# A helical minibinder on a TfoX N-terminal domain-containing protein

The surface covered by the binder centred on a patch of methionine, phenylalanine and other nonpolar side chains, supplied by strands and loops and bordered by charged residues. It belonged to a TfoX N-terminal domain-containing protein from Devosiaceae.

Target sequence: MKTAARSSTLDHLVDRIRLLLEGDPRISEKQMFGGLTFLLNGHILVGCKKDGRILLSVGREHNDAALARPGATQMMHRDRPMTGFVWIDADAIEDDDDLADWVRTAERWVAQMPIEAPKPARRAAKPRKTPATR

Starting binder, 69 residues: QEELEQFSFLLRLYMYFGLDEDEFFDLLYDFQQGAFTRRDRRILRRAYRRASPPERRRIRRLLRRRRRR

Modelled complex:
């Protein structure tokens, strides 16, 4: 008998966010920070952790406002605050509307950033044919 | 311009130019404090050797902008 594992907590969280962001060509996914991170135009949007938390890029200007909401805690690195990034507890995003609200908050901030180029080519590999532009 | 571009560029160094997660967050924190350590400079130099000319220019800007007056 097979049962859901701890990775299925991460997989369910990722699937929920994939649905929220479905059809947006600015979005990409990358494994980093011990989980899966959604990028908007190459910038950190939301990072998913195996324990069901998300890491959000909210910007330094909005850091304190985010921390005032329930379930948000300051991201720390070496016991020092990483201002502009907050953790949202798994139970604070259990409701899909709450998750969507947090992701949209981060999206509005991150969309103000310049578009980062995609992964750079190292040592001239043959490029694939580019798709037609819109 | 501004600090947002530099945050995003540090992420590119992590994704593509040989930083690990601790190095990325060390650089990000120290950038926010306005000063890179000697270790941070070695990390940035290592990324510089892997980078193409546009990224090399951005790394040089990082090294200059973190200093106090």

The binder's first helix ran from target W109 and M113 past H43 and I44 to M32. Its second helix covered target F33, M75, M82 and F85, beside H77 and R78. All structures and outcomes described here were computed, and none rests on a binding measurement. Each step applied mutations to the baseline, the best design up to that point.

## The two contact helices

Step 1 combined L11Y, Q32K and R58I, and predicted binding was reduced. Binder Y11 reached only the leucine's partners, target H43 and I44, while K32 brought a positive charge near target R60. Target E116 lost its salt bridges to binder R58 and R12. Poorer electrostatics offered a plausible explanation, although no mutation was tested alone.

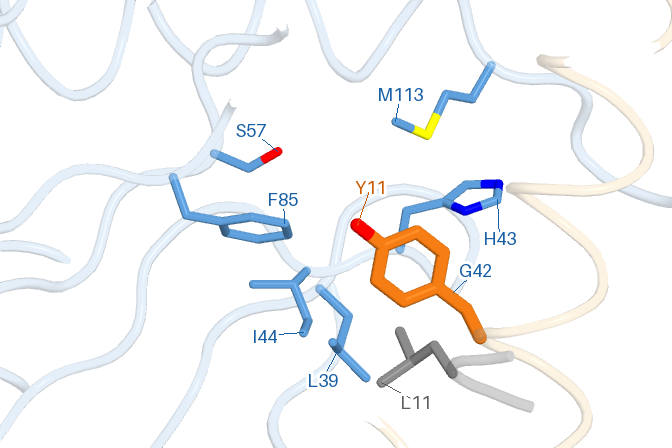
L11Y near target H43 and I44, with the old side chain gray, the new one orange and target residues blue. In every panel, a dashed line is a polar contact in that particular model; the discussion ignores those that don't recur across predictions.

With F7W, D22L and F24V in step 2, the modelled interaction became much weaker. No reliable placement of the binder emerged. Binder F24 had rested against target F33 and I44, whereas F7 and D22 had made little contact, so removing the ring at position 24 was a reasonable suspect.

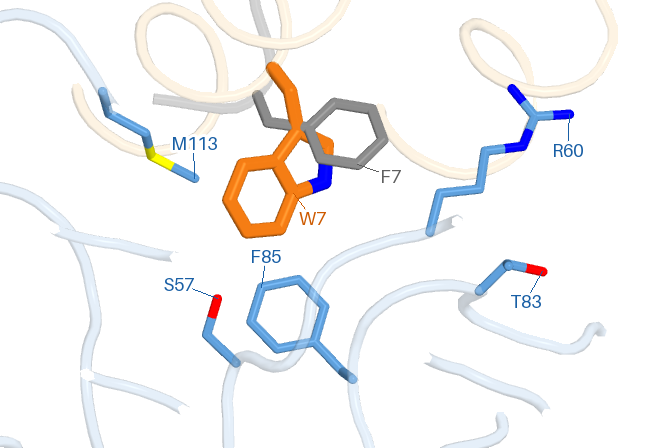
F7W near target R60, F85 and M113.

Step 3 introduced E5L, L28P and Q32Y, sharply reducing predicted binding. The arrangement of the complex was again uncertain. Binder L28 had lain against target M82 and F85, and proline, which lacks a backbone amide hydrogen, may have disrupted the second helix. The contacts of binder E5 with target P114 and binder Q32 with target T83 were also at stake.

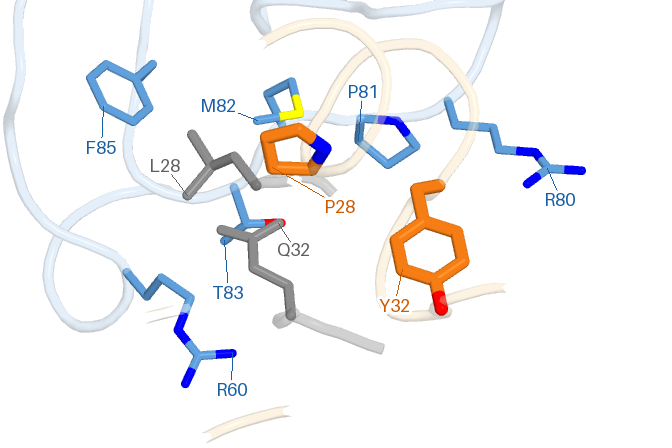
Q32Y and L28P, laid onto the earlier design's pose, near target R60, M82 and F85.

## The nonpolar centre

Step 4 brought L4R, F7Q and F25W, and the modelled interaction grew stronger. Binder W25 kept the phenylalanine's contacts with target F33, M75, H77 and M82 and extended to L55 and F85, suggesting that the larger ring filled this site better. Binder R4 added target P114 to the leucine's partners, W109 and M113, while Q7 only grazed the surface. The credit could not be divided, and all three mutations entered the baseline.

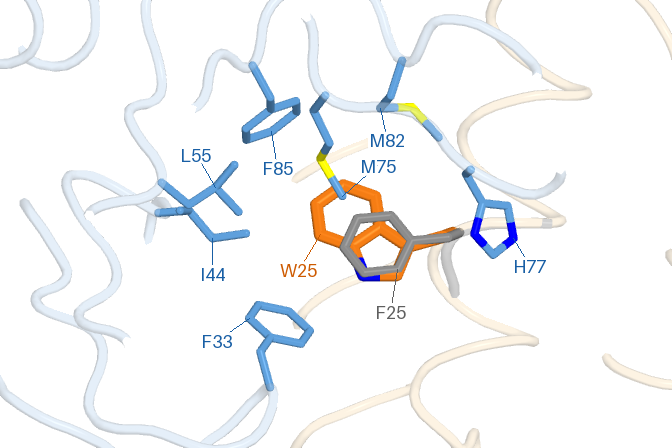
F25W among target F33, L55, M75, H77, M82 and F85.

S8A, L11F and F31L followed in step 5 and improved predicted binding. Binder F11 retained target H43 and I44 and added M32, F33, L39 and G42. This broader packing probably outweighed two losses at target E116, the hydrogen bond from binder S8 and the salt bridge from R12. Binder position 31 made no lasting contact before or after. This variant became the baseline.

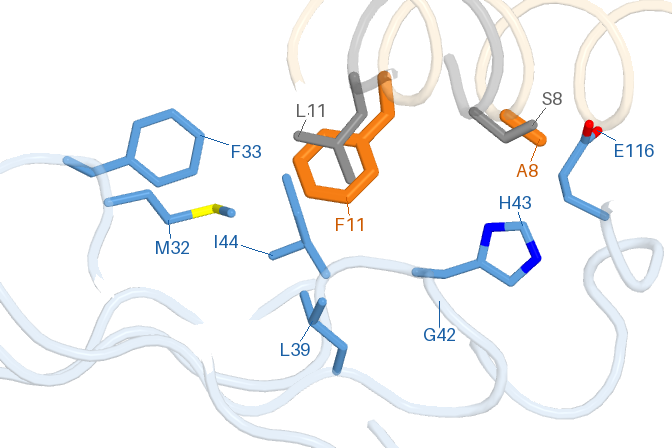
L11F and S8A with target M32, F33, L39, H43, I44 and E116.

## The rim and the first helix

Step 6, comprising F17Y, D20T and R68P, left predicted binding about the same. Either ring at binder position 17 lay against target P120, and position 20 stayed off the target. Binder R68's charge was removed from beside target R80, and binder D22 gained a salt bridge to target R78, with no evident net benefit. The baseline was retained.

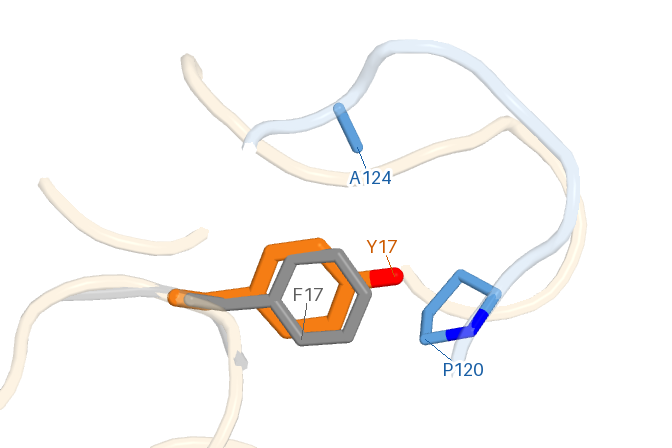
F17Y beside target P120 and A124.

After R4E, R12Y and M15L in step 7, the modelled interaction was essentially unchanged, and the mutations were set aside. Binder position 4 lost its salt bridge to target E61 and hydrogen bond to Q112, and position 12 exchanged hydrogen bonds to the target backbone for packing. A new salt bridge between binder E55 and target K119 may have compensated.

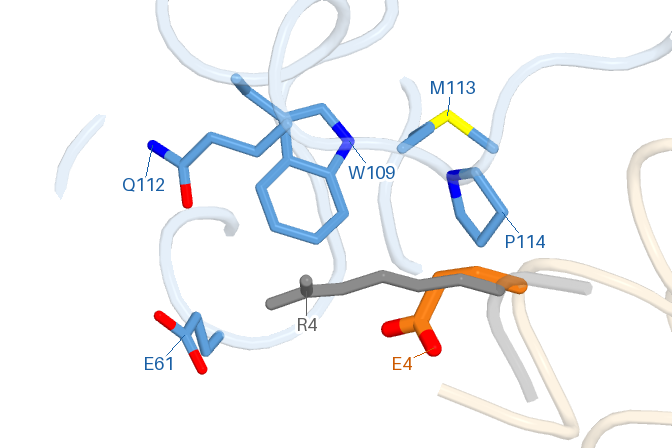
R4E near target E61, W109, Q112 and M113.

In step 8, F11M, Q33E and R50K weakened the modelled interaction. Binder M11 held target M32 and I44 but gave up F33, L39, G42 and H43. Since the other two positions had little contact, the likeliest reason was that a flexible chain covered this patch less fully than a flat ring.

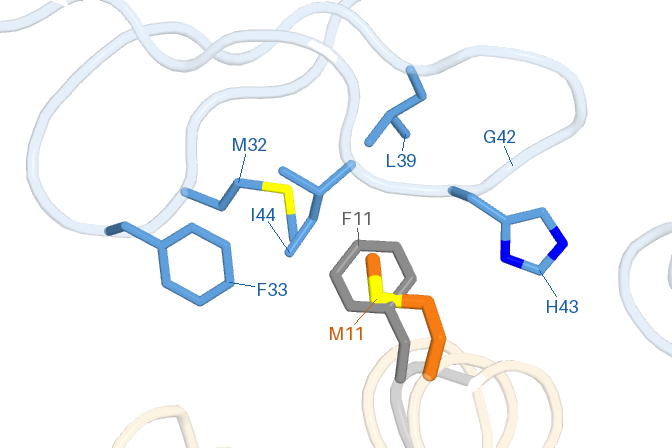
F11M against target M32, F33, L39 and I44.

Step 9 made Q1M, M15L and E55D, with no appreciable change in predicted binding. Binder L15 kept target K30 but lost L39, a contact that therefore seemed dispensable. Binder positions 1 and 55 remained outside the interface, and the baseline stood.

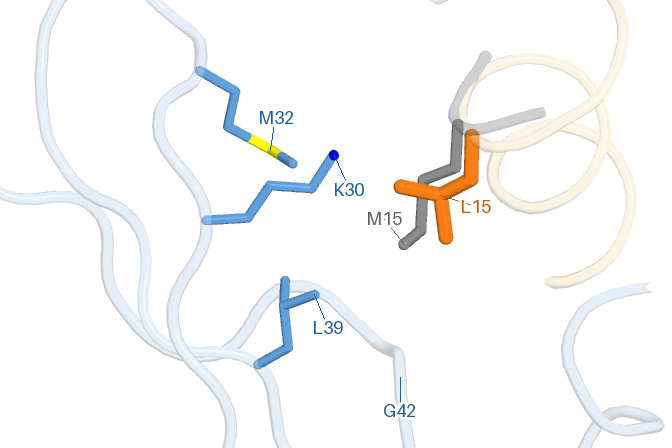
M15L near target K30 and L39.

## Both sides of target F33

R12V, W25R and Q32H, in step 10, greatly reduced predicted binding. Binder R25 touched target M75 and H77 but no longer F33, M82 or F85, and its charge probably suited that nonpolar site poorly. The other mutations removed hydrogen bonds to the target backbone at A117, P118 and T83.

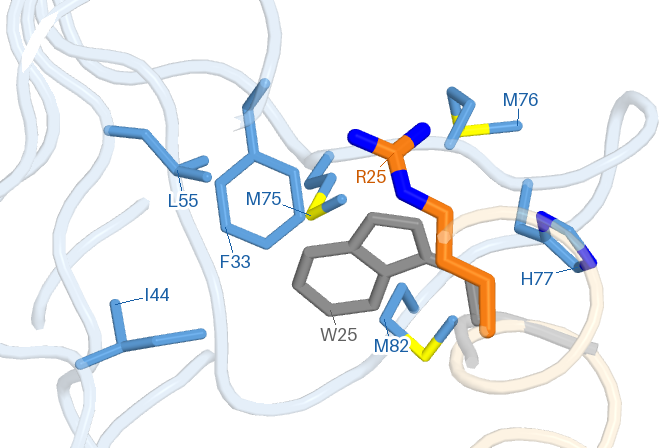
W25R among target F33, M75, H77 and M82.

Step 11 combined F11W, M15I and E21M, and the modelled interaction was far weaker. Binder W11 kept most of the phenylalanine's partners and formed a hydrogen bond to the backbone of target G42, while M21 still met target F33. However, binder I15 lost target L39, and binder F24 lost target F33 and I44. The bulkier ring may have displaced its neighbour from their shared patch.

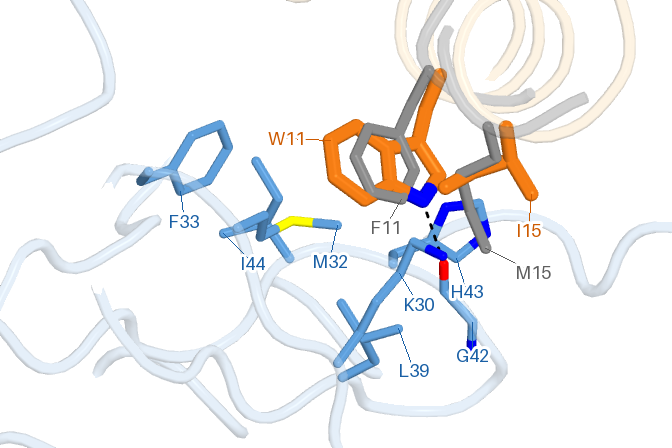
F11W and M15I with target K30, F33, L39, G42 and I44.

With R4Y, W25L and D26Q in step 12, predicted binding fell. Binder L25 did not reach target F33 or F85, and binder Y14 and F24 also parted from F33. Salt bridges to target E61 and R78 disappeared with binder R4 and D26, although D22 took over the latter. Thinner central packing plausibly contributed.

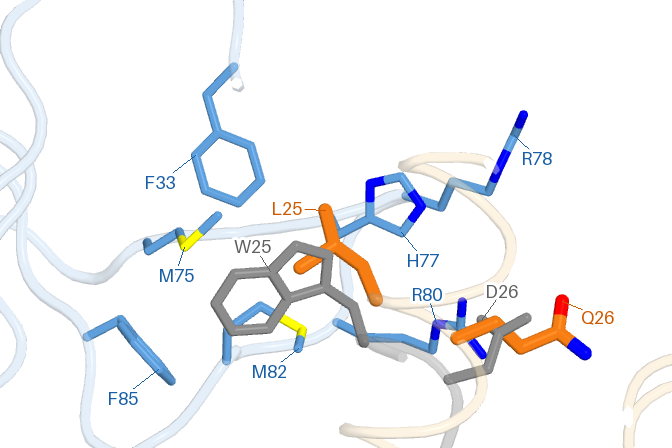
W25L and D26Q near target F33, M75, H77, R78 and M82.

Step 13 introduced Y14A, W25F and A35S, which weakened the modelled interaction markedly. Binder A14 lost the tyrosine's contacts with target M32 and F33, and binder F25 also fell short of F33. With binder position 35 away from the target, the withdrawal of two rings from the same patch was the probable cause.

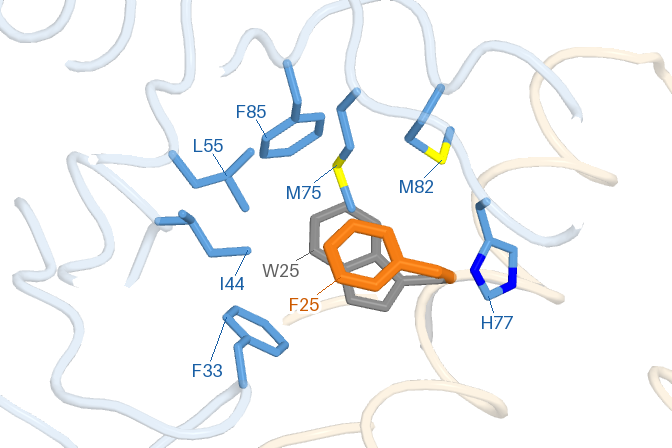
W25F among target F33, M75, H77, M82 and F85.

## The second helix and target H77 to R80

In step 14, E21P, D22N and D26L reduced predicted binding substantially. The binder adopted a different pose, with N22 and L26 near target I44 instead of H77, and the salt bridge to target R78 was gone. Removing three acidic side chains may have released the helix from this basic loop, and the new contacts evidently did not compensate.

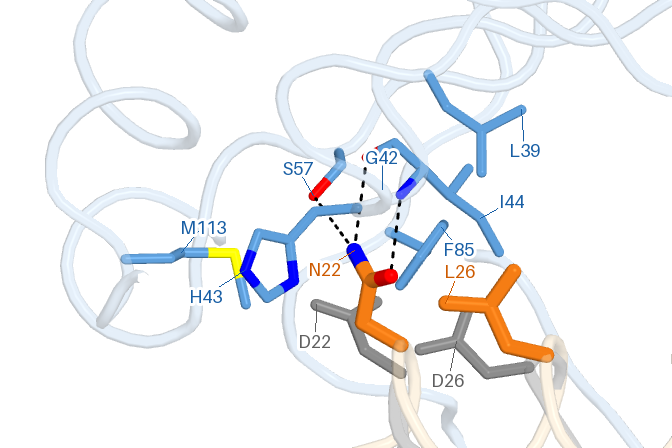
D22N and D26L, with the old binder laid onto the new pose, near target H43, I44, S57 and F85.

Step 15 made R12K, D26E and R58T, and the modelled interaction weakened. Binder K12 lost the arginine's hydrogen bonds to the target backbone, and T58 lost the salt bridge to target E116. The longer binder E26 paired with target R80 instead of H77 and R78. Preserving charge at positions 12 and 26 thus did not preserve their contacts.

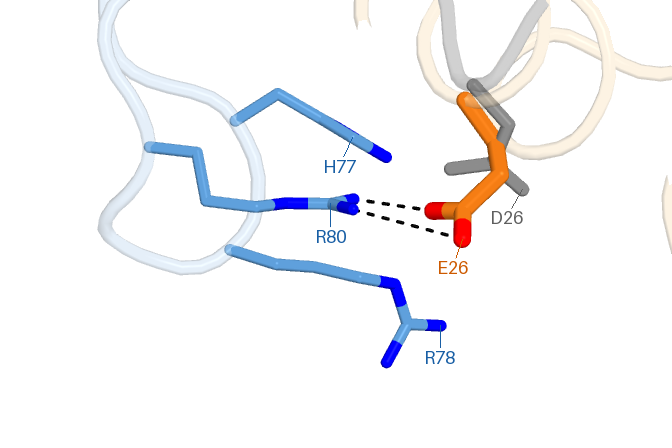
D26E beside target H77, R78 and R80.

## The sites around binder positions 11 and 25

R4Q, A8M and F11A, in step 16, caused a large drop in predicted binding. Binder A11 merely brushed target G42, presumably leaving the ring's site underfilled. Binder Q4 lacked the arginine's polar links to target E61 and Q112, and the added contact of binder M8 with target H43 was apparently insufficient.

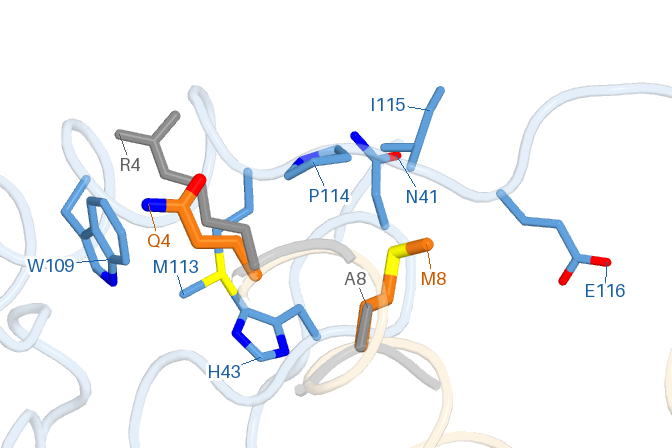
R4Q and A8M near target H43, W109, P114 and E116.

Step 17 brought Y16F, W25I and R68Q, and the modelled interaction became much weaker. Binder I25 retained target F33 and H77 but lost M75, M82 and F85, while binder F16 lost target K119. Replacing binder R68 had been tolerated in step 6, so suspicion fell mainly on the smaller, branched side chain at position 25.

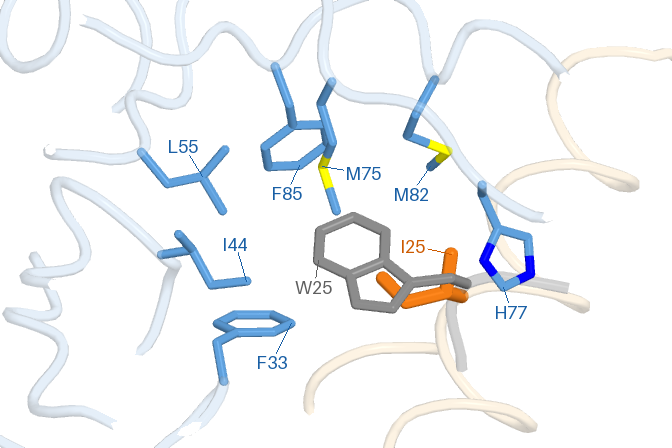
W25I among target F33, M75, H77, M82 and F85.

In step 18, F11M, Y14V and F17Y reduced predicted binding. Binder M11 again held only target M32 and I44, V14 scarcely reached target M32, and Y17 left target P120. As in step 8, the result was consistent with a need for aromatic cover around target F33.

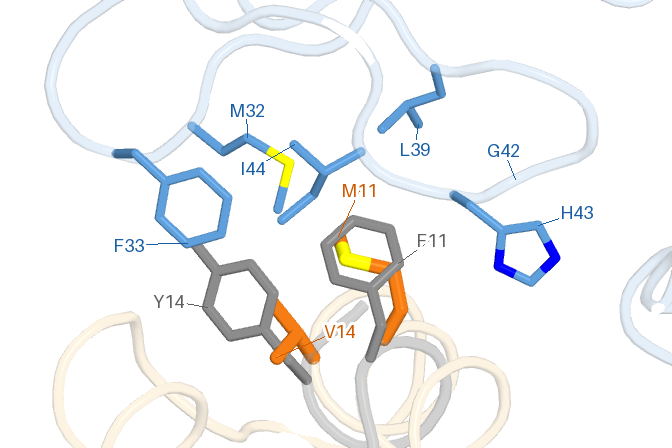
F11M and Y14V against target M32, F33, L39 and I44.

## The interface as a whole

The best design was the baseline established in step 5, carrying L4R, F7Q, S8A, L11F, F25W and F31L. Its predicted binding was far stronger than that of the starting design, and its interface was modelled with confidence.

Final sequence: QEEREQQAFLFRLYMYFGLDEDEFWDLLYDLQQGAFTRRDRRILRRAYRRASPPERRRIRRLLRRRRRR

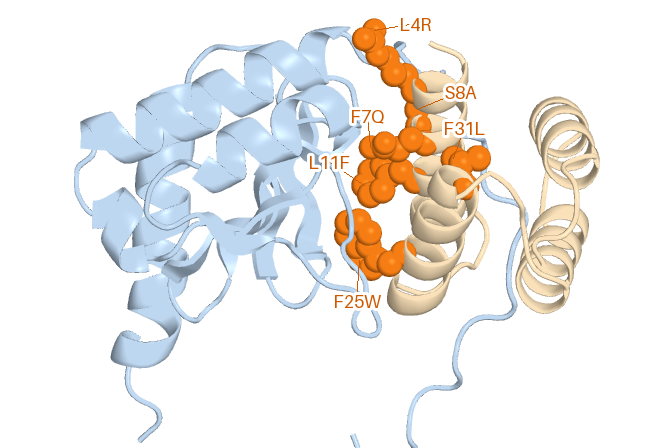
The final complex, with the target pale blue, the binder pale orange and side chains that differ from the start as orange spheres.

The predictions favored a binder with fitted aromatic rings around target F33. Binder position 11 did best with phenylalanine, spanning target M32 to I44, and position 25 with tryptophan, against target M75, H77, M82 and F85. Binder Y14, F24 and L28 completed this packing. Around it, the favored design paired binder D26 with target H77 and R78, binder R58 with target E116, and binder Q32 with the backbone of target T83. Binder positions 4, 12, 15 and 17 accepted some substitutions.

Because mutations always came in groups, these preferences remained inferences. The predictions argued against smaller side chains at binder positions 11, 14, 24 and 25, tryptophan at 11, positive charge at 25 or 32, proline in the second helix, and removal of the acidic residues facing the target's basic loop.